The target, an RNA 2',3'-cyclic phosphodiesterase from a Betaproteobacteria bacterium, poses a mixed chemical problem. Its site combines positively charged arginines with aromatic rings, histidines and a few glutamates, and any polar group that a binder shields from water needs a new partner.

Target sequence: MCPDASARAGMRSADAEPRLRAFFALWPPEAVRSELLGWAQACRASTEGRLVRRENLHATLAFLGEIDRGRLPELAVLAQEIVAERFELVLDRVGYWPHNRIVYATAESMPAPLSALAGALALRLAGAGFRIEERPYFAHVTLLRAARRAPAGVRVASLLWQVDTLALVQSVRSGGRLVYQPLERWTLAD

Starting binder, an 89-residue miniprotein: MSEEEKIIEELHEDMLDDLDEMGYDVSKKTLKRVFKSFAKKAEKEGVLHLLESEEFYEFVISYKLDVNPESIKRIFKRFLERYLEEKKR

Every structure and every change in binding described here is computed, not measured. Each design is compared with the baseline, the best binder so far, and replacements are always in the binder.

## Design 1: Asp14 and Tyr24

With asparagine in place of Asp14 and methionine in place of Tyr24, the computed result against the starting binder is about flat for binding.

In helix 1, Asn14 keeps a backbone hydrogen bond and packing with target Arg21 but loses the salt bridges to Arg21 and Arg173. In the following loop, Met24 keeps a backbone hydrogen bond to target Asn100 but lets go of Glu133 and Arg135. These losses do not explain the level result. Neither replacement is kept.

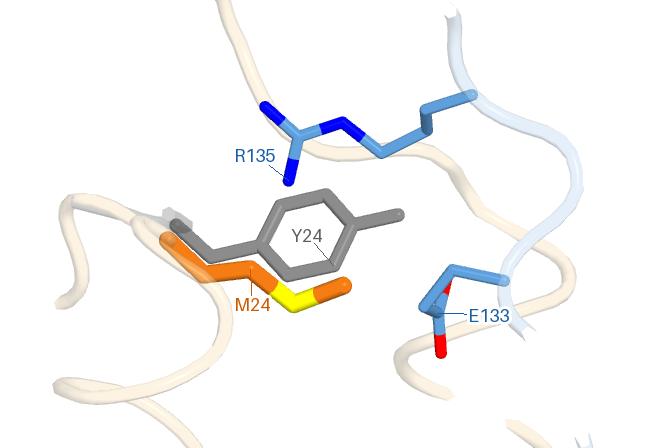
Methionine (orange) in place of Tyr24 (gray), with target Glu133 and Arg135 in blue. The close-ups each come from a single predicted structure, whose polar contacts are dashed; only those that persist from model to model count as bonds in the text.

## Design 2: Asp25 and Asn68

Given threonine in place of Asp25 and glutamine in place of Asn68, predicted binding drops.

Both positions lie in loops. Asp25 rests against target Trp97 and His99 and hydrogen bonds to the backbone of His99 and Asn100, whereas binder Asn68 only grazes target Glu133. Losing Asp25 seems the likelier cause, but the variant cannot be placed reliably and the two effects are not separated. The baseline stands.

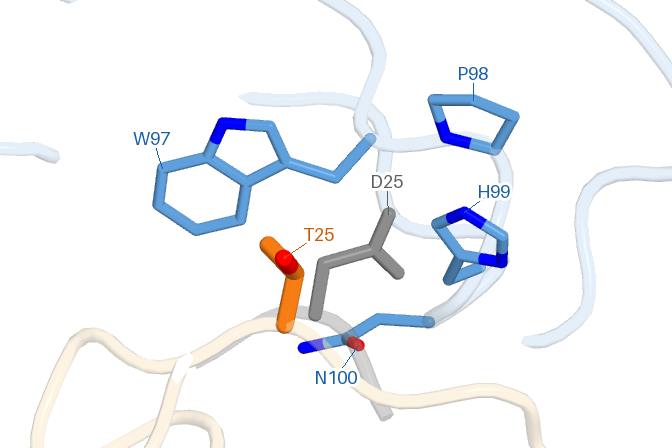
Threonine in place of Asp25, with target Trp97, Pro98, His99 and Asn100.

## Design 3: Arg82

Lysine in place of Arg82 is predicted to leave binding essentially unchanged.

From helix 5, lysine preserves the salt bridge to target Glu66, packs against that residue and avoids arginine's close approach to target Arg21. Either positive side chain apparently serves, and Arg82 stays.

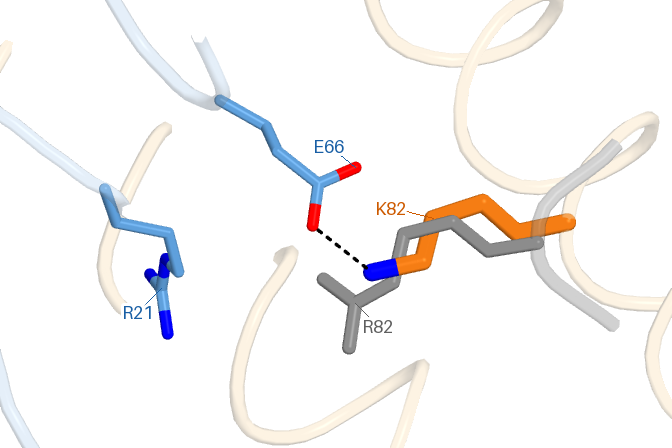
Lysine in place of Arg82, with target Arg21 and Glu66.

## Design 4: Glu10 and Asp17

A variant with aspartate in place of Glu10 and histidine in place of Asp17 is set against the baseline, and its modelled binding proves superior.

Both sit in helix 1. Glu10 has no lasting contact, while Asp10 lies against target Arg173. His17 gives up a salt bridge to that arginine but still touches target Leu178, adding hydrogen bonds to Arg145 and Tyr180 and packing against Arg145. A ring that both packs and hydrogen bonds may be worth more here than a charge, though either replacement could be responsible. Both enter the baseline.

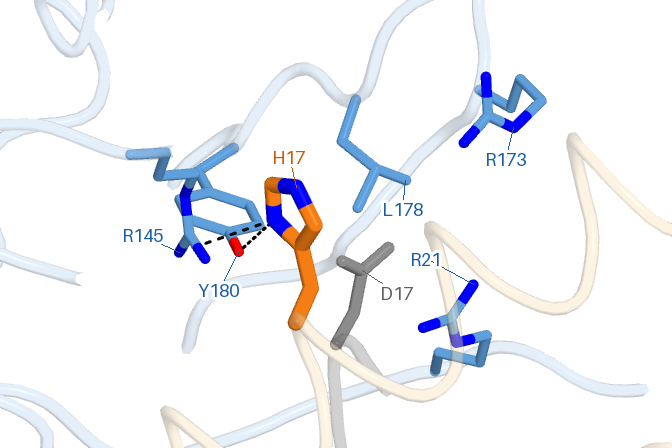
Histidine in place of Asp17, with target Arg21, Arg145, Arg173, Leu178 and Tyr180.

## Design 5: Asp20, Tyr24 and Ser71

This design has isoleucine in place of Asp20, glutamate in place of Tyr24 and asparagine in place of Ser71. By the model's reckoning, it is a far weaker binder than the baseline.

Asp20, in helix 1, hydrogen bonds to target His140 and Thr142 and pairs with Arg145, none of which an isoleucine side chain can do. Binder Tyr24 and Ser71 both hydrogen bond to target Glu133, which a new glutamate might repel. With no trustworthy structure for the variant, these explanations remain inferences. All three are discarded.

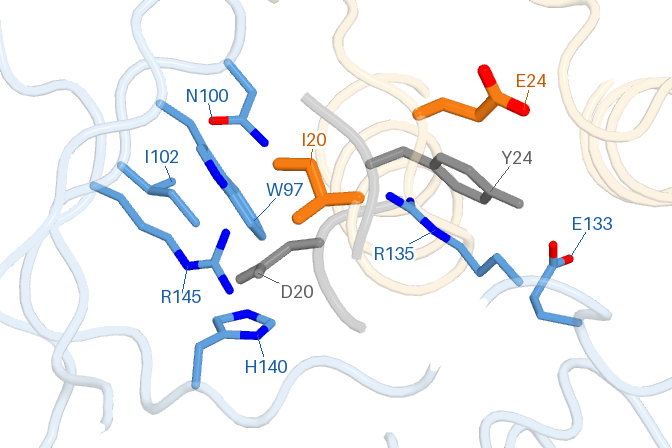
Isoleucine in place of Asp20 and glutamate in place of Tyr24, overlaid on the baseline's pose, with target residues including Glu133, Arg135, His140 and Arg145.

## Design 6: Glu21

Computed against the baseline, phenylalanine in place of Glu21 is strongly negative for binding.

Near the end of helix 1, Glu21 hydrogen bonds to target His58, Thr60 and Tyr180 and leans on Phe63. The variant's placement is uncertain, but a bulky ring without polar atoms would plausibly crowd this pocket and leave its polar groups unpartnered. The replacement is dropped.

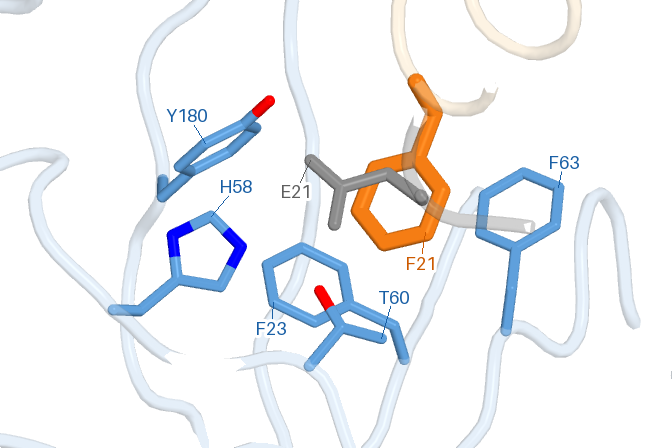
Phenylalanine in place of Glu21, with target Phe23, His58, Thr60, Phe63 and Tyr180.

## Design 7: Met22 and Gly23

With arginine in place of Met22 and glutamine in place of Gly23, predicted binding falls steeply.

Met22 closes helix 1 against target Phe63 and Glu133, and binder Gly23 makes a backbone hydrogen bond to target Arg135. No dependable complex emerges. A positive charge may be unwelcome in this arginine-rich site, or the turn may need glycine's flexibility. Neither is kept.

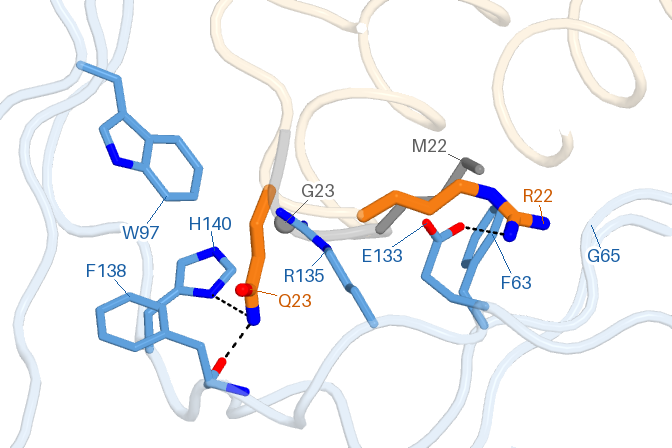
Arginine in place of Met22 and glutamine in place of Gly23, with target residues including Phe63, Glu133 and Arg135.

## Design 8: Asp14

Asparagine in place of Asp14, now on its own, greatly weakens predicted binding.

Asp14 forms salt bridges with target Arg21 and Arg173, which a neutral amide cannot do, and the variant finds no convincing position. Yet Design 1 tolerates the same loss with different residues at binder positions 10, 17 and 24. The charge's value seems to depend on context, perhaps because binder Asp17 is no longer there to share the work. Asp14 stays.

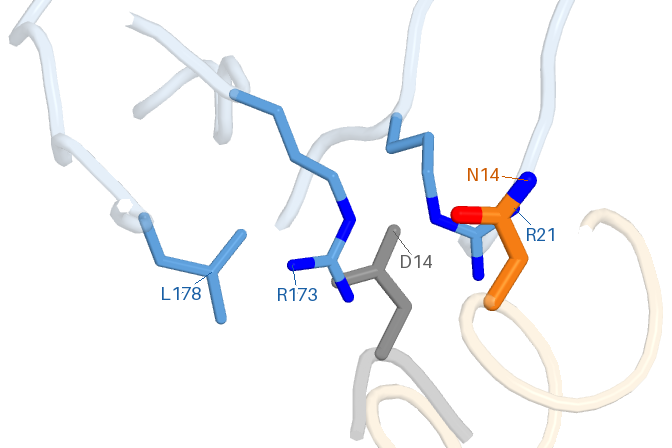
Asparagine in place of Asp14, with target Arg21, Arg173 and Leu178.

## Design 9: Tyr24

The variant with isoleucine in place of Tyr24 is set against the baseline, and its computed binding is far inferior.

Tyrosine lies along target Glu133 and Arg135 and hydrogen bonds to the former. Isoleucine's contacts cannot be assigned with confidence. Since Design 1 tolerates methionine, losing the ring may not be the whole explanation: isoleucine branches close to the backbone and might distort the loop. Tyr24 remains.

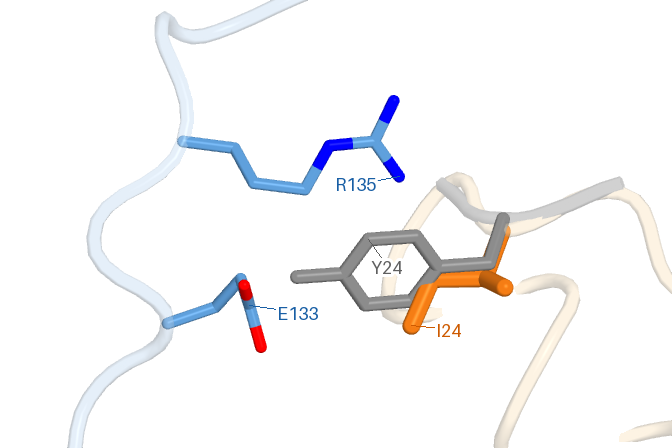
Isoleucine in place of Tyr24, with target Glu133 and Arg135.

## Design 10: Glu21, Met22 and Arg78

Leucine in place of Glu21, glutamine in place of Met22 and serine in place of Arg78 make, by the model's reckoning, a much weaker binder.

Leu21 nestles among the target's aromatic rings, but of glutamate's polar network only a backbone hydrogen bond to target Thr60 is left. Gln22 still touches target Phe63. In helix 5, Ser78 exchanges a salt bridge with target Glu66 for a hydrogen bond to Arg21, an arginine that binder Asp14 now releases. Any of these losses could contribute, and the baseline holds.

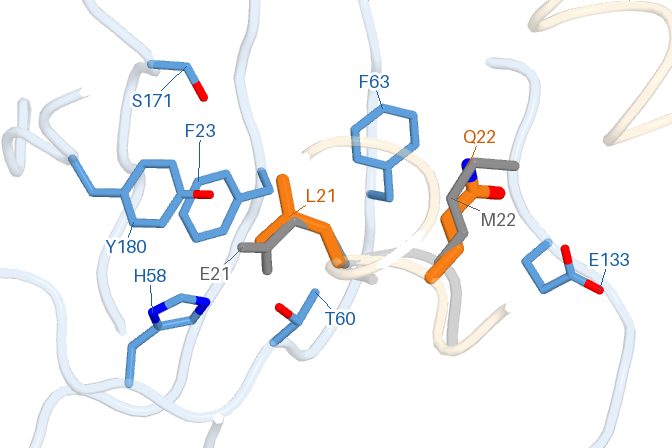
Leucine in place of Glu21 and glutamine in place of Met22, with target residues including His58, Thr60, Phe63 and Tyr180.

## Design 11: Glu21

Computed against the baseline, histidine in place of Glu21 is positive for binding.

His21 keeps hydrogen bonds to target Thr60 and Tyr180 while packing against both, along with Phe23, His58 and Phe63. The hydrogen bond to target His58 goes, as does the one from binder His17 to target Tyr180. Unlike phenylalanine or leucine, histidine appears to fill the pocket while still partnering its hydroxyl groups. It joins the baseline.

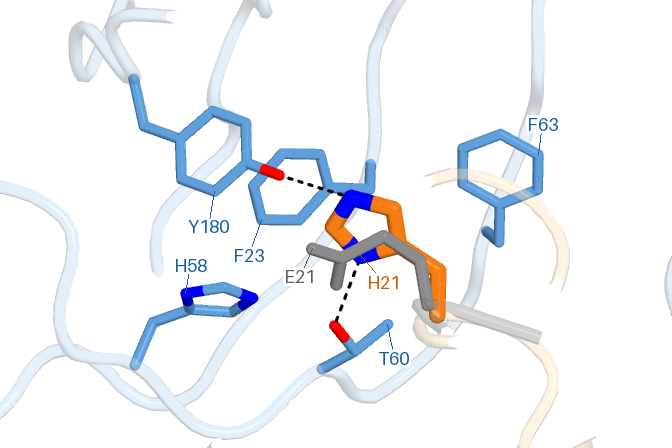
Histidine in place of Glu21, with target Phe23, His58, Thr60, Phe63 and Tyr180.

## Design 12: Lys28

Given glutamate in place of Lys28, predicted binding rises.

This helix 2 position keeps its backbone-to-backbone hydrogen bond with target His99 and gains packing and a salt bridge with Arg101. Reversing the charge probably turns that arginine into a partner. Glu28 is carried forward.

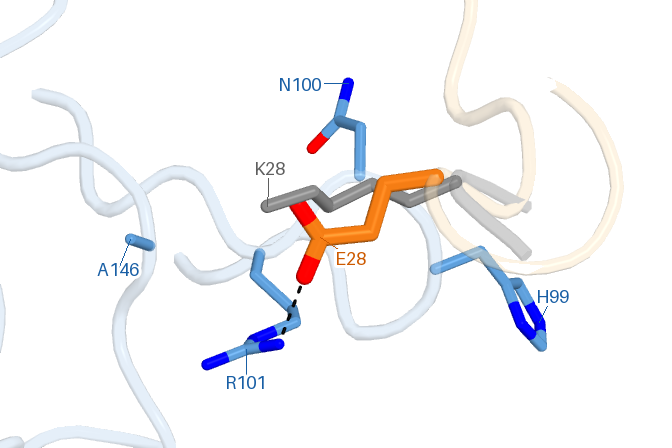
Glutamate in place of Lys28, with target His99, Asn100, Arg101 and Ala146.

## Design 13: Asp14, Ser27 and Arg74

Glutamate in place of Asp14, asparagine in place of Ser27 and tryptophan in place of Arg74 together strengthen predicted binding.

In this baseline Asp14 forms a salt bridge only with target Arg173, and the longer glutamate reaches Arg21 too. In helix 5, Trp74 removes a positive charge beside target Arg131 and spreads over Phe63, Leu64, Gly65 and Arg131. Binder position 27 just brushes target His99 either way. Charge pairing and packing may both help, but the credit cannot be divided. All three are kept.

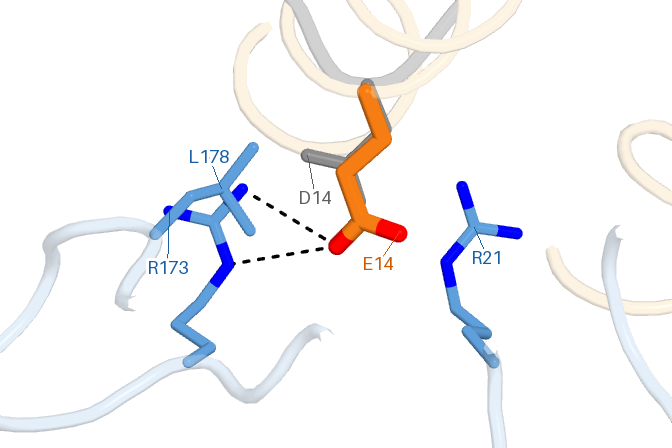
Glutamate in place of Asp14, with target Arg21, Arg173 and Leu178.

## Design 14: Met22 and Phe79

Set against the baseline, the variant with leucine in place of Met22 and histidine in place of Phe79 shows superior modelled binding.

Leu22 keeps contact with target Phe63 and adds Glu133, while binder position 79, in helix 5, only skims target Arg21 before and after. Elsewhere, binder Asp20 gains a backbone hydrogen bond to target His140, but binder Glu14 loses its salt bridge to target Arg173. These mixed shifts do not clearly explain the gain. Both replacements are adopted.

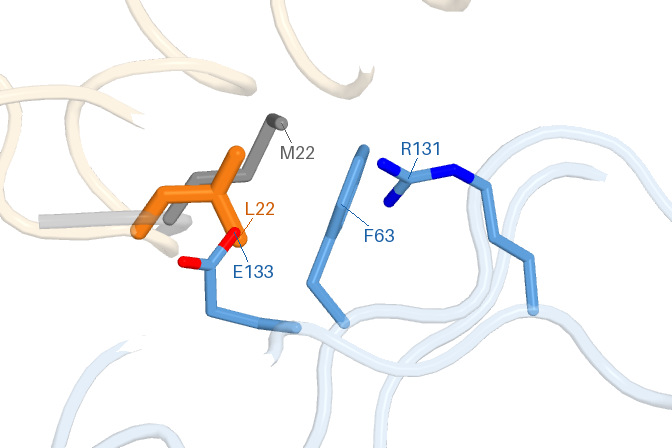
Leucine in place of Met22, with target Phe63, Arg131 and Glu133.

## Design 15: His21 and Asp25

With glutamine in place of both His21 and Asp25, the model reckons the binder weaker than the baseline.

Gln21 retains some packing but loses the hydrogen bonds to target Thr60 and Tyr180. Gln25 still touches target Trp97 but no longer bonds to the backbone of His99 and Asn100. Geometry seems to matter as well as polarity, although either replacement could account for the drop. Neither is kept.

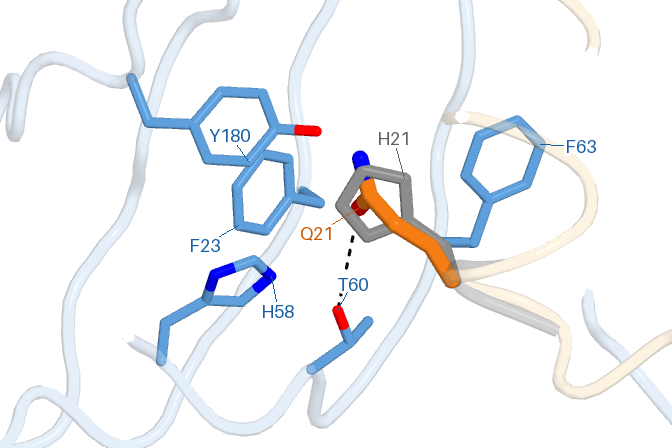
Glutamine in place of His21, with target Phe23, His58, Thr60, Phe63 and Tyr180.

## What the predictions favor

Design 14 is the best overall and is predicted to bind far better than the starting binder, with a confidently modelled interface. It carries Asp10, Glu14, His17, His21, Leu22, Asn27, Glu28, Trp74 and His79.

Final sequence: MSEEEKIIEDLHEEMLHDLDHLGYDVNEKTLKRVFKSFAKKAEKEGVLHLLESEEFYEFVISYKLDVNPESIKWIFKRHLERYLEEKKR

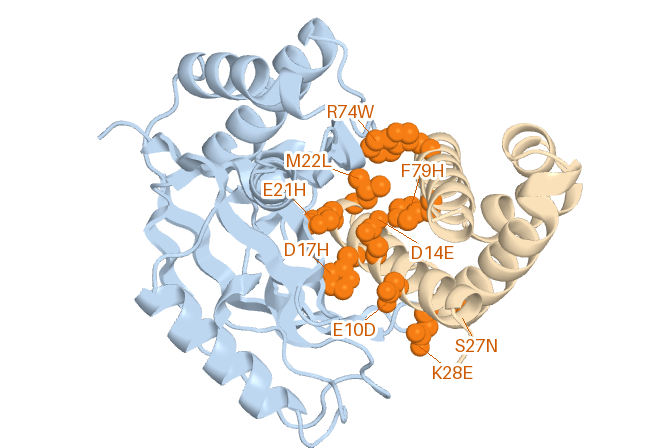
The final complex, with the target in pale blue, the binder in pale orange and side chains that differ from the start as orange spheres.

Helix 1 and the loop after it carry most of the interface, supported by helices 2 and 5. The clearest preferences, each tested alone, are histidine at binder position 21, which both packs and hydrogen bonds, and glutamate at 28, opposite target Arg101.

In combination with other replacements, the predictions favor acids at binder positions 10 and 14 facing target arginines, histidine at 17, and leucine at 22 and tryptophan at 74 against target Phe63. They also favor keeping the binder's Tyr24 and, on less direct evidence, Asp20, Gly23, Asp25 and Arg78. Position 82 accepts lysine or arginine.

The predictions argue against purely hydrophobic side chains at 21, isoleucine at 24, and a neutral amide at 14 once Asp10 and His17 are present. Overall, they favor added packing that still gives the target's charges and hydrogen-bonding groups a partner.